Designing a helical minibinder for an archaeal Roc domain

A tryptophan sits on a beta strand of this target, among phenylalanines and other hydrophobic side chains, with charged residues close by. The target is a Roc domain-containing protein from Archaea, and the binder set against it was a three-helix miniprotein of 71 residues.

Target sequence: MNKKNKFFKIVIAGDGGVGKTSFLNRLIHDNFDENSELTKGVDFFSKTRMINGNEYNFILWDFAGQHQFKQLLNDFFDGSIAAYILFDLTRFNTLENIESWIKQLNDCGKMFTFILGTKSDIIDLSDCKMFDDHISDIRMKNNNIIDYLKISSKTGYNVKKAFDILLKKIS

Starting binder: MSEEDKMRKELFRVARRVVRLIVEEMESLSDEEKEEKVKEKMKRLEKLFDSGLDIEELLELAKEMDKELQQ

The predicted pose of the binder on its target:
Amino acid sequence: MNKKNKFFKIVIAGDGGVGKTSFLNRLIHDNFDENSELTKGVDFFSKTRMINGNEYNFILWDFAGQHQFKQLLNDFFDGSIAAYILFDLTRFNTLENIESWIKQLNDCGKMFTFILGTKSDIIDLSDCKMFDDHISDIRMKNNNIIDYLKISSKTGYNVKKAFDILLKKIS
Amino acid sequence: MSEEDKMRKELFRVARRVVRLIVEEMESLSDEEKEEKVKEKMKRLEKLFDSGLDIEELLELAKEMDKELQQ
């Protein structure tokens, strides 16, 4: 009985409206408990995975609206194993805020960090050079940024891949 | 499904309700009241998951928090 229940905390960060809830709903689809209760504007997601015979229980936090919950996210940043920082490929200003999110997370302790560009289904990915160059500069300054992925929660594009990369890092 | 699996699912259901209740309270508060009260309640919930307690103890504490928030 010395084995304690271990919950691996994951932070989902980004400006309001970038698609944090949509990402989580797509990601959890296959592993979510059938008895989950829907809440308005806030949810707490869990995902359990078996990797090499070991059970990993993940807690993923999704809060409605950026302004309402920014201070709450600080309380959950400490001790997190990973963060997904989302920005909207259709709204460049949400990319500009990424460095602020990174600083906030790093002040709580460095963790595996992923940058996700959302809504990839409605933008021509060949036209993303400005986004890609900006993120490359950010990654040169922050060695804990594991990957940058363009995703679509509407189509599922790269959503599972974003989580699978984390699973490989911790297994 | 094991008994531990059932308790873990119940823990997540209760924790989700606790988060929803904190959010509802926050919507009724001023900015200064929101910062202090929300921080303390969310920190308490975070500490629960970081505690290393067994699942039955975690569930009991989550239920206590749930009851306190429903006042």

Every structure and every effect on binding described here was computed rather than measured. Each design added swaps to the best design so far. Swapped residues always belong to the binder, and the residues they touch belong to the target.

The first design was F49->Y + L58->V. F49, on helix 2, lay against F7, F44 and I59, while L58, on helix 3, touched F7. The pair was predicted to bind more weakly than the start. No reliable pose emerged, so the cost could have come from the added hydroxyl, the shorter side chain or both.

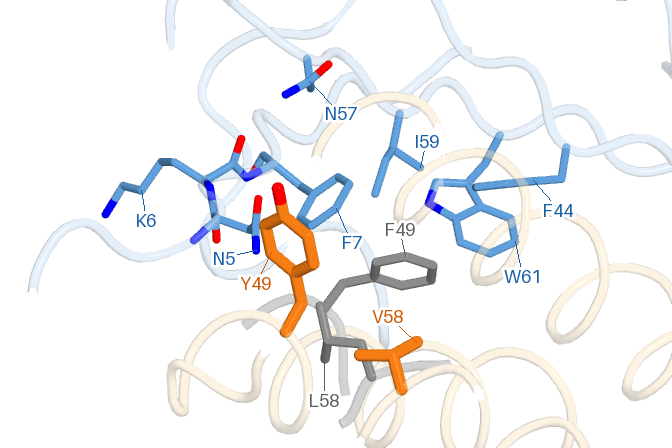
F49->Y + L58->V laid onto the earlier pose, with old side chains gray, new ones orange and target residues, including F7, F44 and I59, blue. Throughout, dashed lines are the polar contacts of just the one model drawn; the text counts only contacts that most of the models share.

L45->Y + E46->D changed two neighbors on helix 2. L45 grazed the tryptophan, W61, and E46 formed a salt bridge with K9. Predicted binding was again weaker, and the binder's placement was uncertain. Tyrosine may have been too bulky, or aspartate too short to reach the lysine.

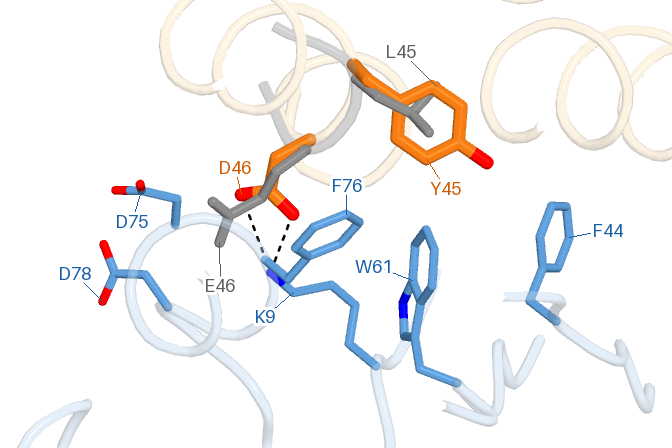
L45->Y + E46->D near target K9, W61 and F76.

In V23->E + E46->L, the residues replaced were a helix 1 valine touching V42 and F69 and the glutamate paired with K9. This design was predicted to bind more tightly, and both swaps were kept. E23 hydrogen-bonded to the backbone of V42, L46 settled against W61, D75 and F76, and the binder's D50 took over the salt bridge to K9. Covering aromatic surface while keeping that lysine paired plausibly helped, though neither swap can be credited alone.

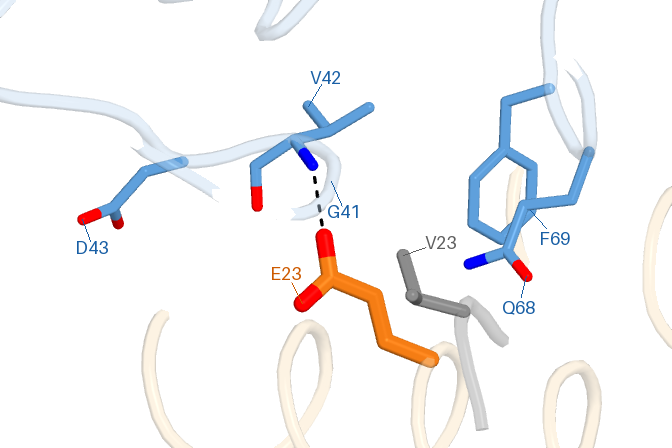
V23->E beside target G41, V42 and F69.

Next came R16->Y + L46->D. R16, on helix 1, made a salt bridge with D43 and a hydrogen bond to the backbone of F44, while L46 covered W61, D75 and F76. The result was predicted to bind far more weakly, with no dependable pose. Tyrosine cannot supply arginine's charge, and aspartate would put a negative charge beside aromatic rings and the acidic D75, so either could have hurt.

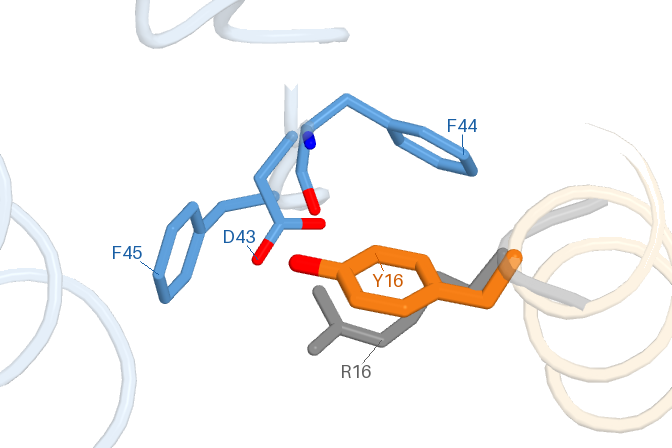
R16->Y laid onto the earlier pose, with target D43, F44 and F45.

E23->Y replaced the glutamate that rested on G41 and V42 and bonded to the latter's backbone. Modelled binding weakened. Y23 touched K40, G41 and F69 but left V42, suggesting that a large ring fitted this spot less well than a smaller side chain.

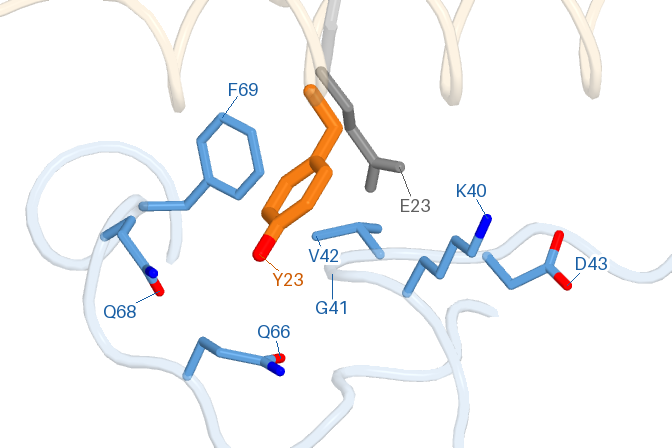
E23->Y among target K40, G41, V42 and F69.

K39->R + F49->M altered helix 2, where K39 only brushed Q68, Q71 and L72, and F49 touched F7 and I59. Predicted to bind more tightly, this became the best design so far. R39 hydrogen-bonded to Q71 and the backbone of Q68 and lay along F69, Q71 and L72, while M49 met I59 and W61. Arginine's extra hydrogen-bond donors and methionine's flexibility may each have contributed.

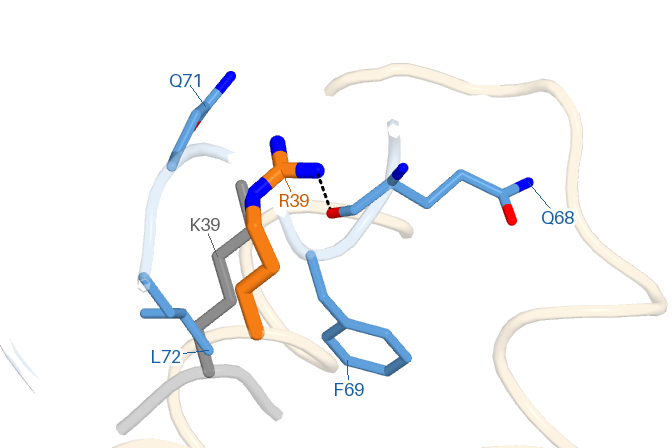
K39->R with target Q68, F69, Q71 and L72.

M42->L + L46->R stayed on the same helix. M42 contacted V42, F69 and L72, and L46 sat against W61, D75 and F76. The prediction was for much weaker binding, and the binder could not be placed with confidence. A long, charged arginine may suit the aromatic patch poorly even with D75 nearby, although the branched leucine could share the blame.

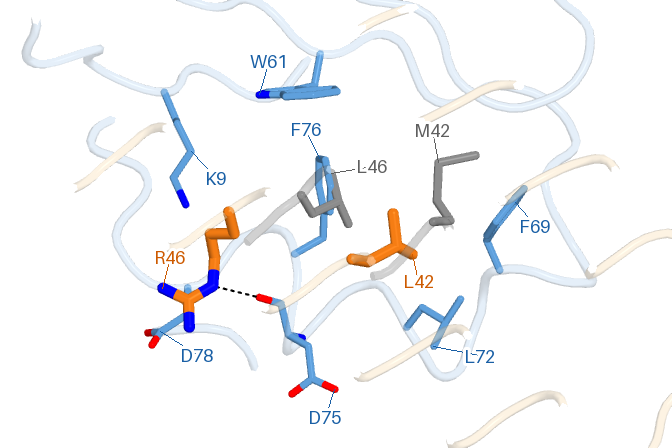
M42->L + L46->R facing target W61, F69, L72, D75 and F76.

F12->L + M26->F changed two well-separated sites on helix 1. F12 touched F7, F44 and S46, and M26 touched Q68 and F69. This pair was also predicted to bind far more weakly. Without a trustworthy pose, the contacts could not say which swap mattered.

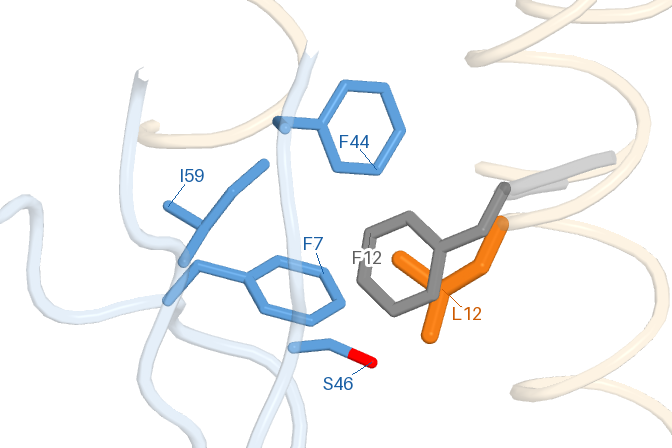
F12->L near target F7, F44 and S46.

M26->F was then made alone, at the methionine lying against Q68 and F69. Predicted binding fell sharply, again with no settled pose. This swap was therefore enough to account for the previous result, perhaps because a rigid ring could not fit where the flexible methionine met the target's loop.

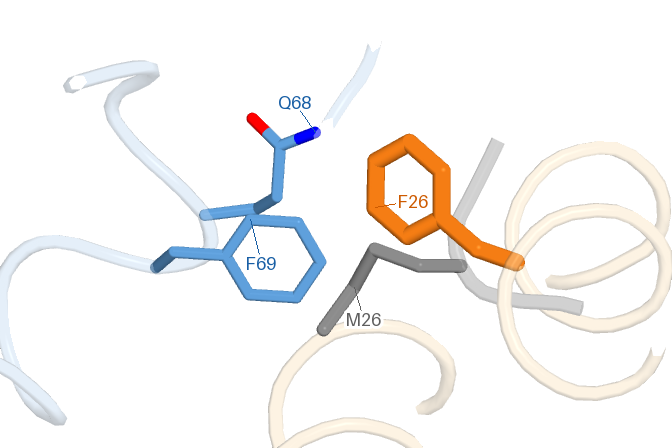
M26->F beside target Q68 and F69.

F12->L + E23->V revisited the phenylalanine on F7, F44 and S46 and restored the starting valine at position 23. By then E23 touched G41 and F69 and bonded to the backbones of G41 and V42. The design was predicted to bind more tightly and was carried forward. L12 kept the same partners, V23 touched K40 and F69, and the binder's V19 regained contact with W61. Neither the ring at 12 nor the hydrogen bonds from 23 appeared essential.

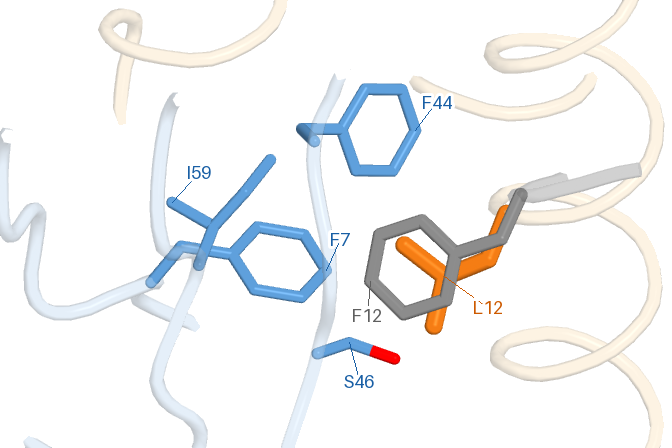
F12->L with target F7, F44, S46 and I59.

In D5->L + V19->M, both on helix 1, D5 sat near the similarly charged E55, and V19 nestled against V42, F44 and W61. Binding was computed to be weaker. L5 found no steady partner, and M19 touched V42, D43 and F44 but not W61. Any relief from charge repulsion may have been outweighed by a poorer fit of the longer side chain at 19.

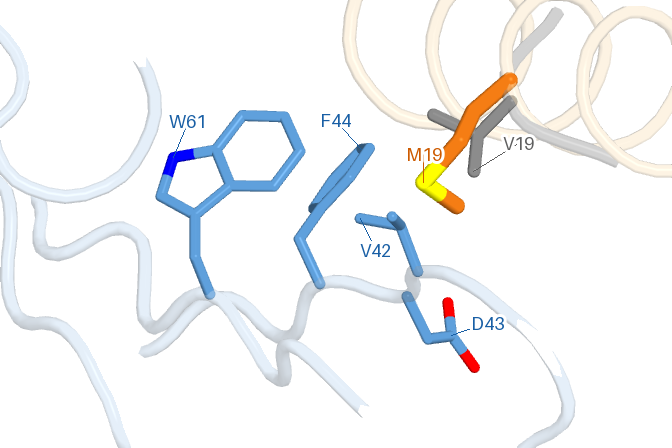
V19->M among target V42, D43, F44 and W61.

M26->N put a short polar residue in place of the methionine on Q68 and F69. It was predicted to bind far more weakly. N26 still reached F69 but no longer Q68. Together with the phenylalanine result, this suggested that the position needs a side chain that is both hydrophobic and flexible.

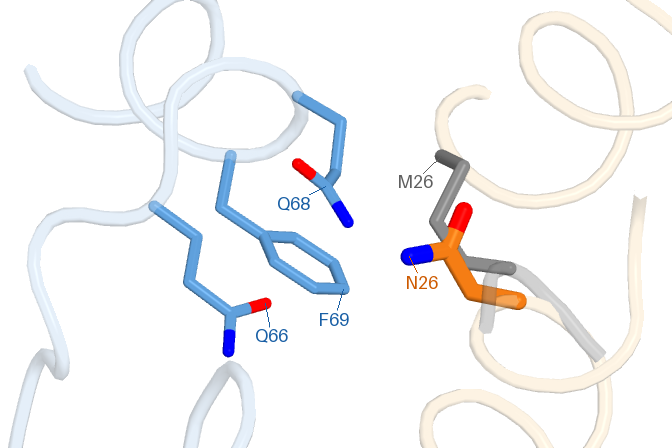
M26->N near target Q66, Q68 and F69.

R8->V replaced a helix 1 arginine that touched F7, hydrogen-bonded to N57 and formed a salt bridge with E55. The design was predicted to bind more tightly, and the swap stayed. V8 kept only F7, while the binder's L12 gained F45 and its L46 gained L72, and some other contacts with F7 and F44 disappeared. The contacts do not clearly explain the gain, though exposed salt bridges often contribute little because water competes for both partners.

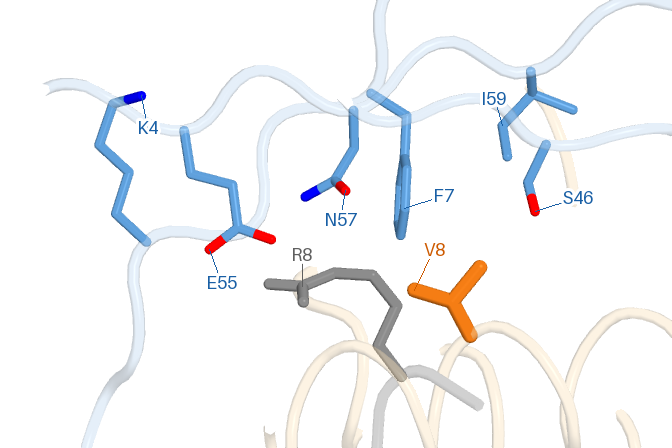
R8->V with target F7, E55 and N57.

D50->E lengthened the helix 2 aspartate that paired with K9, touched W61 and lay near the acidic D78. Weaker binding was predicted. E50 lost both K9 and W61 yet remained close to D78, so the extra carbon apparently cost the attraction while leaving the repulsion.

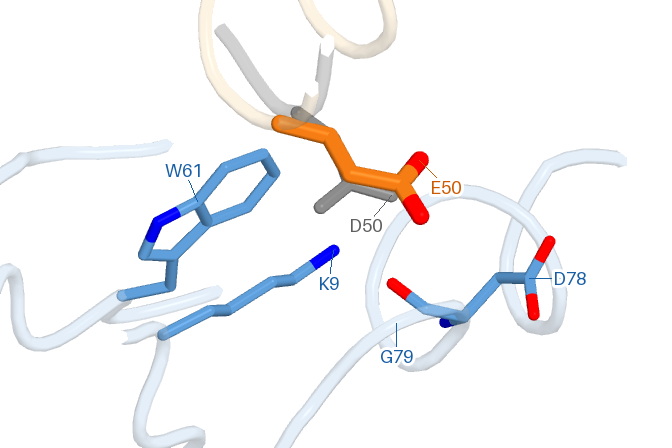
D50->E near target K9, W61 and D78.

V19->A + M42->L changed the valine resting on V42 and the methionine on F69 and L72. This design was predicted to bind much more weakly. A19 scarcely reached V42, and although L42 kept its partners, the binder's I22 lost F69 and its E27 lost a salt bridge with K40. A gap left by alanine, or a shift caused by leucine, may have loosened helix 1.

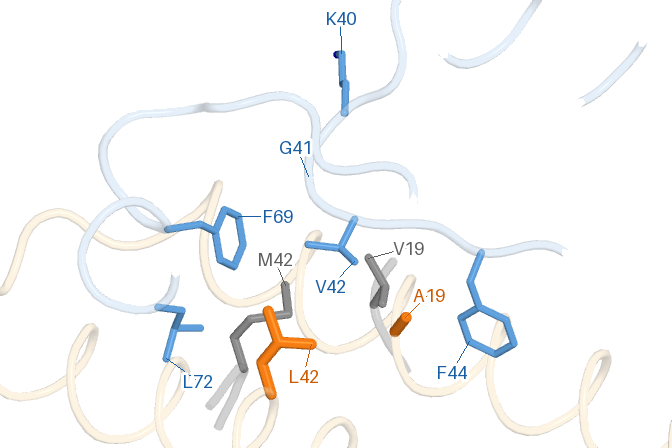
V19->A + M42->L with target K40, V42, F69 and L72.

D54->E altered a binder loop residue that only skimmed K3 and N5. Predicted binding was about the same, and the swap was not kept. E54 made similarly faint contact with K4 and N5, as might be expected at the edge of an interface.

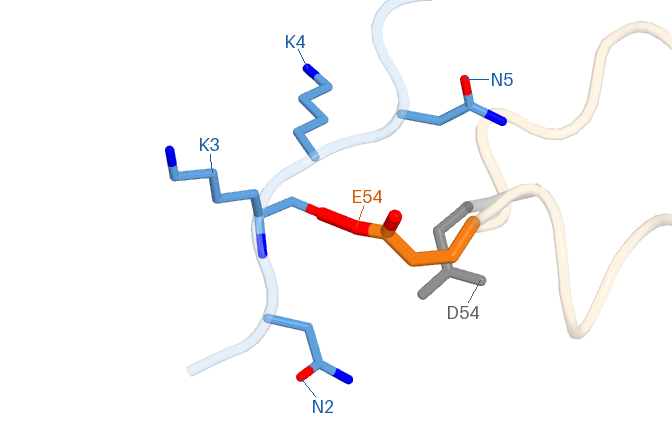
D54->E beside target K3, K4 and N5.

K43->R exchanged the helix 2 lysine lying against L72 and D75. It left predicted binding essentially unchanged, so lysine stayed. R43 kept both contacts and added a salt bridge with D75, which apparently brought little net benefit.

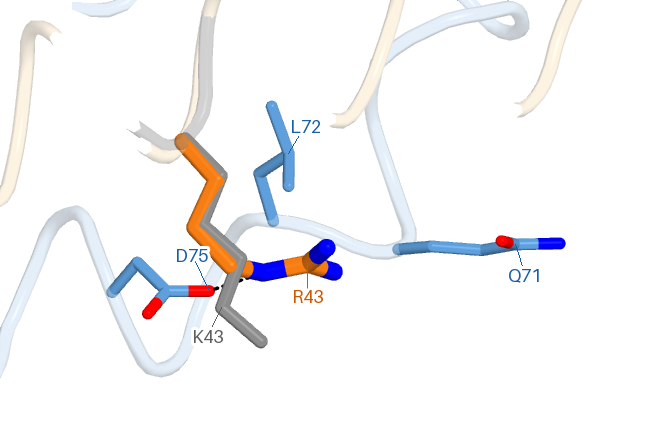
K43->R with target Q71, L72 and D75.

The best design overall was the one produced by R8->V, and it was predicted to bind far more tightly than the start, with a confidently modelled interface. It carried R8->V + F12->L + K39->R + E46->L + F49->M, with position 23 back at valine.

Final binder: MSEEDKMVKELLRVARRVVRLIVEEMESLSDEEKEEKVREKMKRLLKLMDSGLDIEELLELAKEMDKELQQ

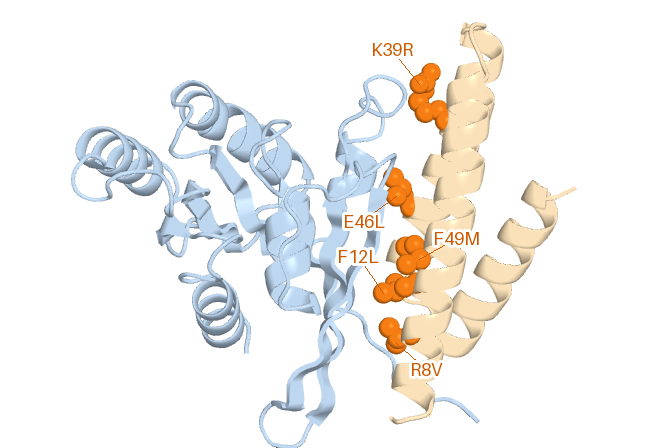
The final complex, with the target pale blue, the binder pale orange and side chains that differ from the start as orange spheres.

For this target, the predictions favored a hydrophobic face built from two binder helices. On helix 1, V8, L12, A15 and V19 covered the target's F7, F44 and V42, while I22, V23 and M26 gathered around its F69. On helix 2, M42, L46 and M49 covered the target's L72 and W61. Polar partners bordered this face: binder R16 with target D43, R39 with Q68 and Q71, and D50 with K9.

Single swaps gave the clearest preferences: valine over arginine at 8, methionine over phenylalanine or asparagine at 26, aspartate over glutamate at 50, and no tyrosine at 23. With less certainty, because the swaps came in pairs, the predictions also favored keeping charge away from 46, valine's size at 19, arginine at 16 and methionine at 42. An extra salt bridge was no guarantee of tighter predicted binding.